Client: The target is 14 kDa phosphohistidine phosphatase: MADALSKVPDVDIDPEGVSKYIQVNLKVKGGNDHKVIVRGTKTAEYHNHIFQKVNPAMEALGLECNCLGGGKIDHNNTEKKLRVFGESTAYGKADHAVTVEKLKCVFKDYEITME

The starting minibinder is: GPPPPPPESAAEARRKKLAQLYVDLSVIRQRLAKARREGDPAMIRKVLAAMRYAKRLIEEVKAQ

The predicted pose of the binder on its target:
């Protein structure tokens, strides 16, 4: 049986622009399986708005969310650059190194940096 | 068509920053309630530190 974790993409960010992003730990309810996902969108006024969208979607899959922190991602699709920076006052600063590694798996041939 | 809106004023930027910080404080209070329900003392300490920080930021913006 494919588990619910494998159905959730590790990264879902807007294709262009400066977005707020959050880093979320997903855990299978009643088990020990977990992974970290990255979610960001330029239409979110607050980091909490991203969590409010992500959390019920994951709960519907039997997954528990714990927001690990946030920041911003500057996605320049034209120049193939991603810059990960900043923090969330509400959730704290995400471990941007983890986010960069996940972005590298999805965005091949990009220059990906953090601050 | 209508002209583009003028650039954001300093007063508008300040009001937006305060609104953001109050939303952040609301989220921090929710996180505190959750940490207490789950009996997670490390998370309680972390969230209380975040609360103190958010309150300091609010006072700093108000003083500008």
């Amino acid at each position: 049986m494919a588990d619910a974790l494998s159905k959730v993409p590790d990264v879902d960010i807007d294709p262009e622009g400066v977005s707020k992003y959050i880093q979320v730990n997903l855990k299978v309810k009643g088990g020990n399986d977990h992974k970290v996902i990255v979610r960001g969108t330029k239409t979110a006024e607050y980091h909490n708005h991203i969590f409010q969208k992500v959390n019920p979607a994951m709960e519907a899959l039997g997954l528990e969310c714990n927001c690990l922190g946030g920041g911003k991602i500057d996605h320049n699709n034209t120049e193939k650059k991603l810059r990960v920076f900043g923090e969330s006052t509400a959730y704290g600063k995400a471990d941007h190194a983890v986010t960069v590694e996940k972005l590298k798996c999805v965005f091949k041939d990009y220059e990906i940096t953090m601050e | 068509g209508p002209p583009p809106p003028p650039p954001e004023s300093a007063a508008e930027a300040r009001r937006k920053k305060l609104a953001q910080l109050y939303v952040d404080l609301s989220v921090i209070r929710q996180r505190l309630a959750k940490a207490r329900r789950e009996g997670d003392p490390a998370m309680i300490r972390k969230v209380l530190a975040a609360m103190r920080y958010a309150k300091r930021l609010i006072e700093e913006v108000k003083a500008q």

Consultant: All structures and binding effects here are predictions, not measurements, and may be mistaken.

Client: What does A54H do, in the binder's second helix?

Consultant: It scores far below the starting design. A54 only grazes the target's T89, and the mutant has no reliable predicted pose. The histidine ring may need more room than this spot offers.

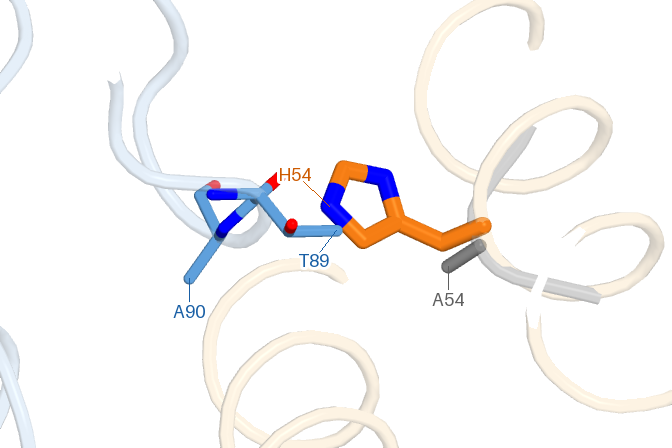
A54H laid onto the starting pose near target T89 and A90, with the old side chain gray, the new one orange and target residues blue. In every panel, a dashed line is a polar contact in that particular model; the text counts only contacts that most of the models share.

Client: And D24L, in the first helix?

Consultant: It is computed to be strongly unfavorable. D24 rests against the target's T89 and A90, but with leucine no dependable pose emerges. Perhaps this loop prefers a short, polar neighbor to a greasy one.

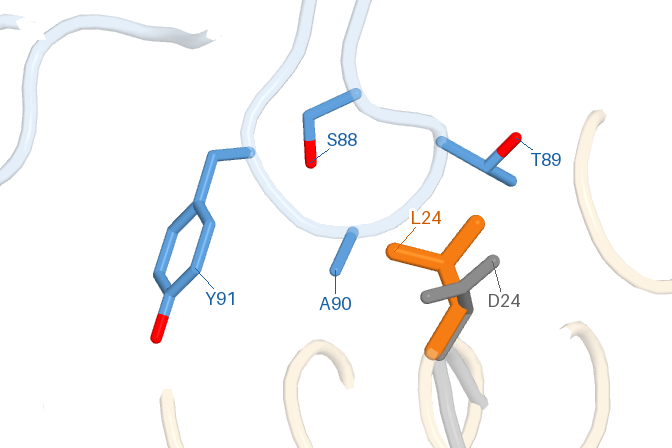
D24L laid onto the starting pose beside target S88, T89, A90 and Y91.

Client: What about L21E/V27A?

Consultant: The pair is far inferior by the score, and its placement is uncertain. L21 brushes the target's T89, while V27 sits against target N48, A90 and Y91. Both changes remove hydrophobic surface, but this mutant cannot separate their effects.

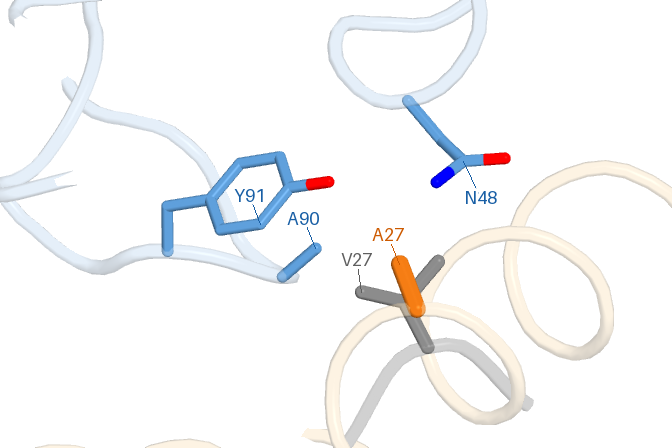
V27A with target N48, A90 and Y91.

Client: How does A19R fare?

Consultant: It scores above the starting design and becomes the incumbent. Alanine and arginine alike only skim the target's Y46 from the first helix, so the contacts don't explain the gain.

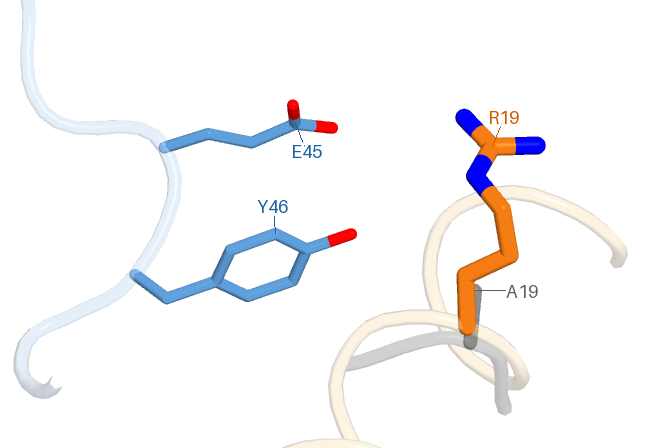
A19R near target E45 and Y46.

Client: With R19 in place, what about V23Y?

Consultant: This change is computed to be favorable and is kept. Valine lies against the target's Y46 alone. Tyrosine retains that contact, reaches target N48, and hydrogen-bonds to N48 and H49 in a target helix. The binder's R19 also gains a hydrogen bond to Y46. A ring carrying a hydroxyl seems well suited to a patch that is part aromatic, part polar.

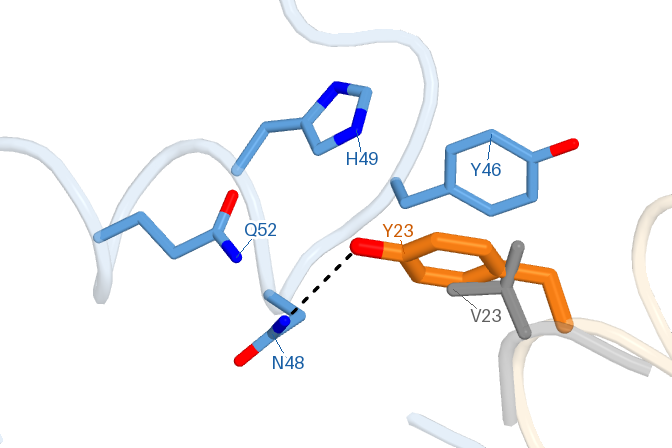
V23Y among target Y46, N48, H49 and Q52.

Client: And Y23W?

Consultant: Tryptophan is inferior to the incumbent by the score. It still leans on the target's Y46, but loses the packing on N48 and the hydrogen bonds to N48 and H49. That suggests tyrosine offers more than aromatic bulk.

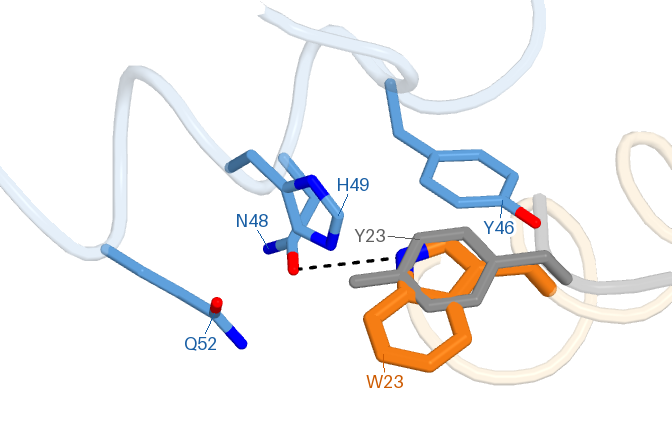
Y23W among target Y46, N48, H49 and Q52.

Client: What happens with D24I?

Consultant: It scores far below the incumbent. Aspartate's fit against target T89 and A90 gives way to an unresolved pose, as with leucine. Either the extra bulk or the loss of the carboxylate could be responsible.

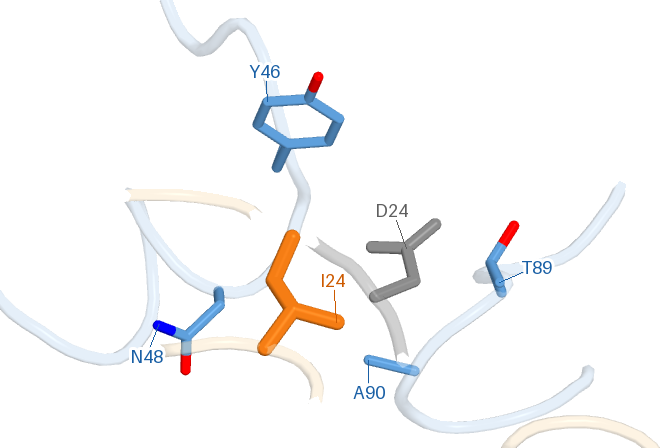
D24I with target Y46, N48, T89 and A90.

Client: How about Q20E, in the first helix?

Consultant: The mutant is superior by the score and takes over as incumbent. Glutamate preserves glutamine's packing on the target's Y46 and adds a salt bridge to the target's K20, on a strand. The binder's Y53 also settles against target E87. Nearly the same shape now carries a complementary charge, which plausibly explains the gain.

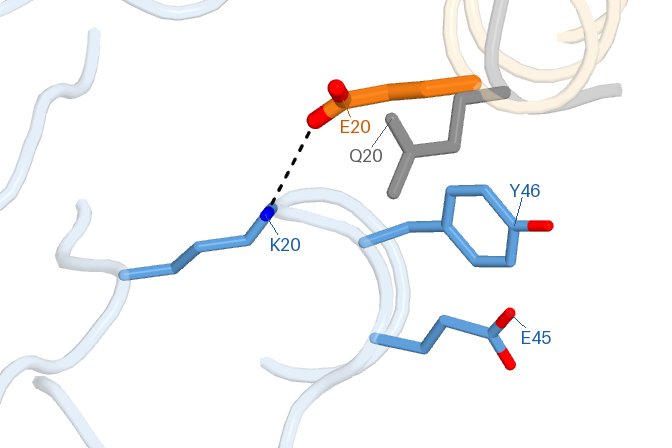
Q20E near target K20, E45 and Y46.

Client: What does L21S do?

Consultant: It is computed to be unfavorable. In the incumbent, L21 lies against the target's T89, whereas serine makes no lasting contact. The binder's Y53 now meets T89, but its E20 loses the salt bridge to target K20. Leucine's bulk may help seat the first helix.

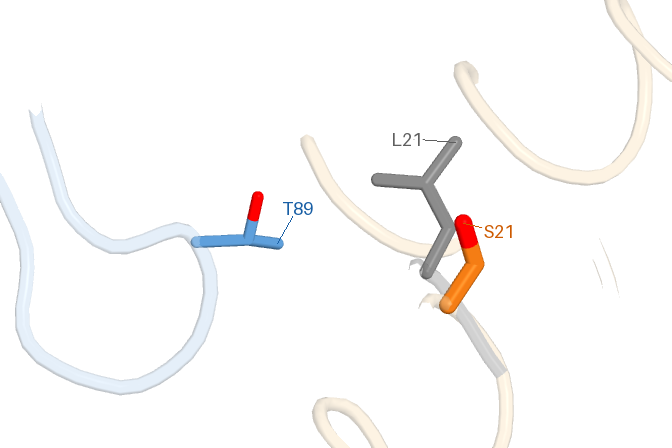
L21S beside target T89.

Client: And E20A?

Consultant: Alanine scores below the incumbent. The salt bridge to target K20 disappears, and the packing on target Y46 dwindles to a light touch. The binder's R19 also loses a salt bridge that it makes with target E45 in the incumbent. Taken with the glutamine result, this suggests that both reach and charge matter.

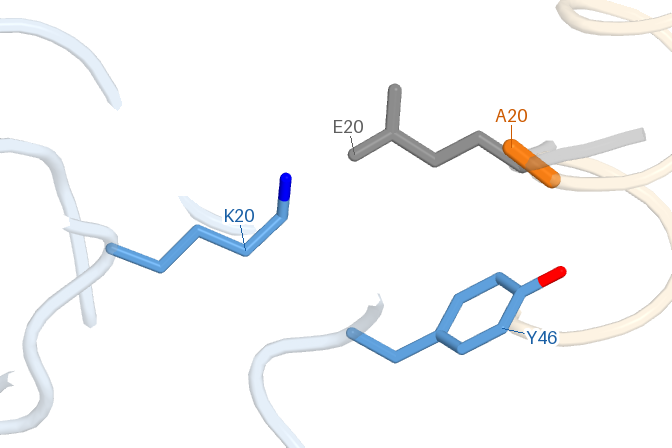
E20A near target K20 and Y46.

Client: What about V27A by itself?

Consultant: It is computed to be highly unfavorable. Valine nestles against target N48, A90 and Y91, and trimming it to alanine leaves no trustworthy pose. Its branched side chain probably fills the space between the target's helix and loop. This change could account for the L21E/V27A result, although that mutant had a different background.

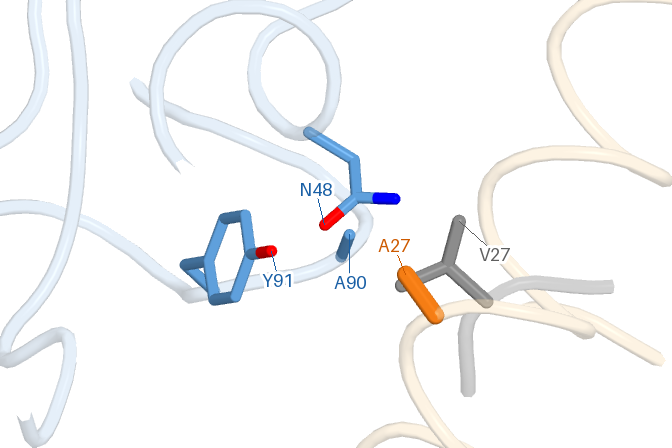
V27A against target N48, A90 and Y91.

Client: How does Y23W do now that E20 is present?

Consultant: Again it scores below the incumbent. Tryptophan contacts target Y46 and H49 this time, but lacks tyrosine's hydrogen bonds and its contact with N48. The binder's Y53 also comes away from target E87. Both backgrounds point to the value of the tyrosine hydroxyl.

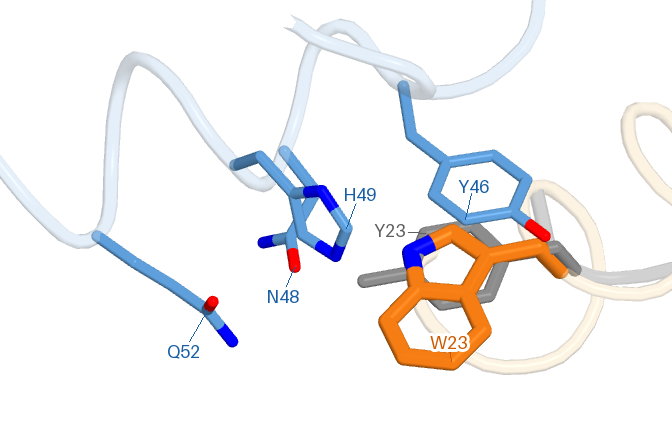
Y23W beside target Y46, N48, H49 and Q52.

Client: What about M43Q/A50L, both in the second helix?

Consultant: Together they are superior by the score, and both carry forward. Position 43 has no persistent target contact with either residue. A50 has none either, but leucine reaches the target's Y91. Hydrophobic packing on that ring is a plausible contributor, though neither change appears alone, so the credit stays with the pair.

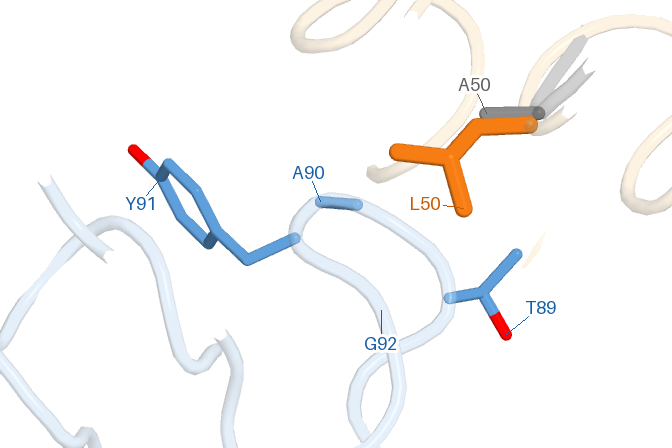
A50L near target T89, A90, Y91 and G92.

Client: And A10P/E38D?

Consultant: The mutant scores about level with the incumbent, which stays. Both positions are in the first helix, and neither holds a contact with the target before or after.

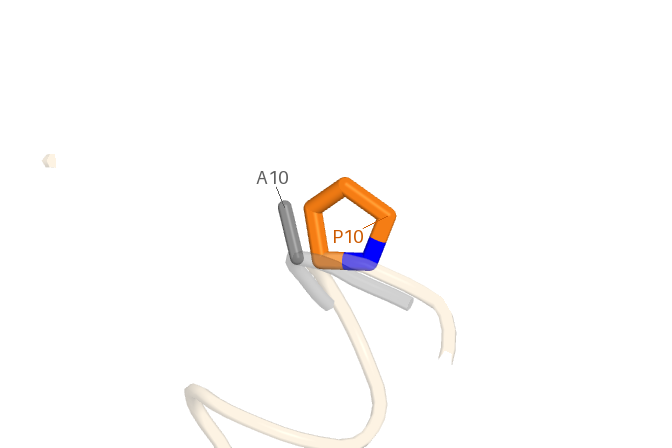
A10P, with no target residue close enough to draw.

Client: What does A54V do?

Consultant: It is inferior by the score. Valine turns alanine's glancing touch on target T89 into real packing, and the binder's D24 gains a hydrogen bond to T89, so the contacts don't explain the drop. With histidine also scoring poorly here, I infer that a small residue fits best.

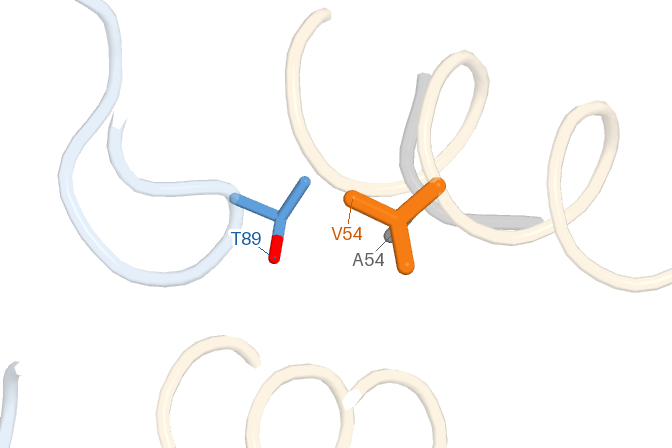
A54V beside target T89.

Client: How about P7G?

Consultant: It is computed to be roughly neutral and is not kept. This loop position stays clear of the target as either proline or glycine. The binder's L50 picks up a contact with target G92, without apparent benefit.

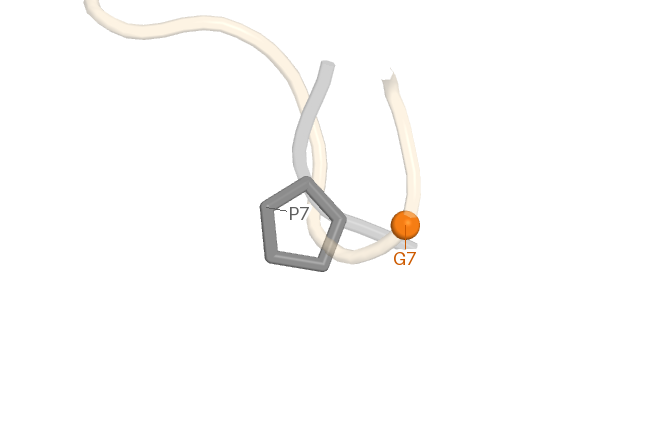
P7G, with the old binder laid onto the new pose and no target residue close enough to draw.

Client: And S26G?

Consultant: By the score it is about even, so the incumbent stands. Although position 26 is in the first helix beside V27, neither serine nor glycine steadily engages the target. The binder's L50 again reaches target G92.

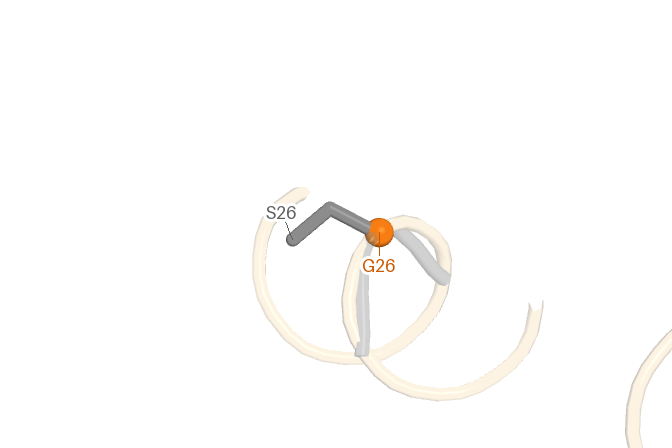
S26G, with no target residue close enough to draw.

Client: Which design comes out best overall?

Consultant: The one carrying A19R/Q20E/V23Y/M43Q/A50L, which scores far above the start and has a confidently predicted interface. Its sequence is: GPPPPPPESAAEARRKKLRELYYDLSVIRQRLAKARREGDPAQIRKVLALMRYAKRLIEEVKAQ

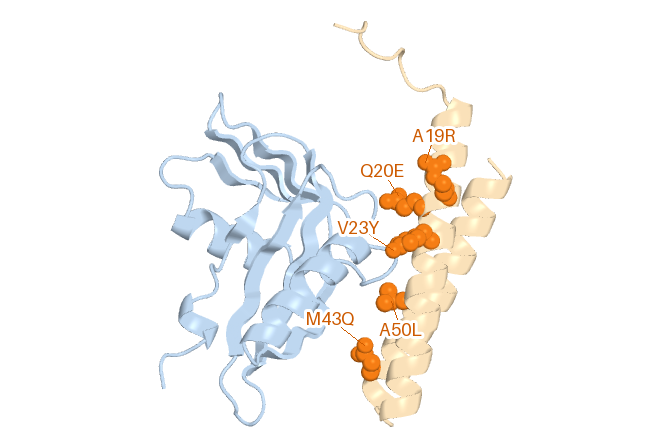
The final complex, with the target pale blue, the binder pale orange and side chains that differ from the start as orange spheres.

Client: What does this target want from a binder?

Consultant: The predictions favor a first helix that spans the target's Y46, N48 and H49 and its loop from T89 to Y91. On the binder, they favor an acid at 20 for the target's K20, a hydrogen-bonding tyrosine at 23, leucine at 21 against T89, aspartate at 24 and valine at 27. Arginine at 19 also scores well. The binder's I28 rests on T89 and A90, while its R31 hydrogen-bonds to the A90 backbone and lies against Y91, though neither is varied here.

From the second helix, L50, favored together with Q43, meets the target's Y91, and Y53 packs against and hydrogen-bonds to the target's E87.

The predictions argue against leucine or isoleucine at 24, shrinking 20, 21 or 27, tryptophan at 23, and enlarging A54. Added contact alone does not guarantee better predicted binding.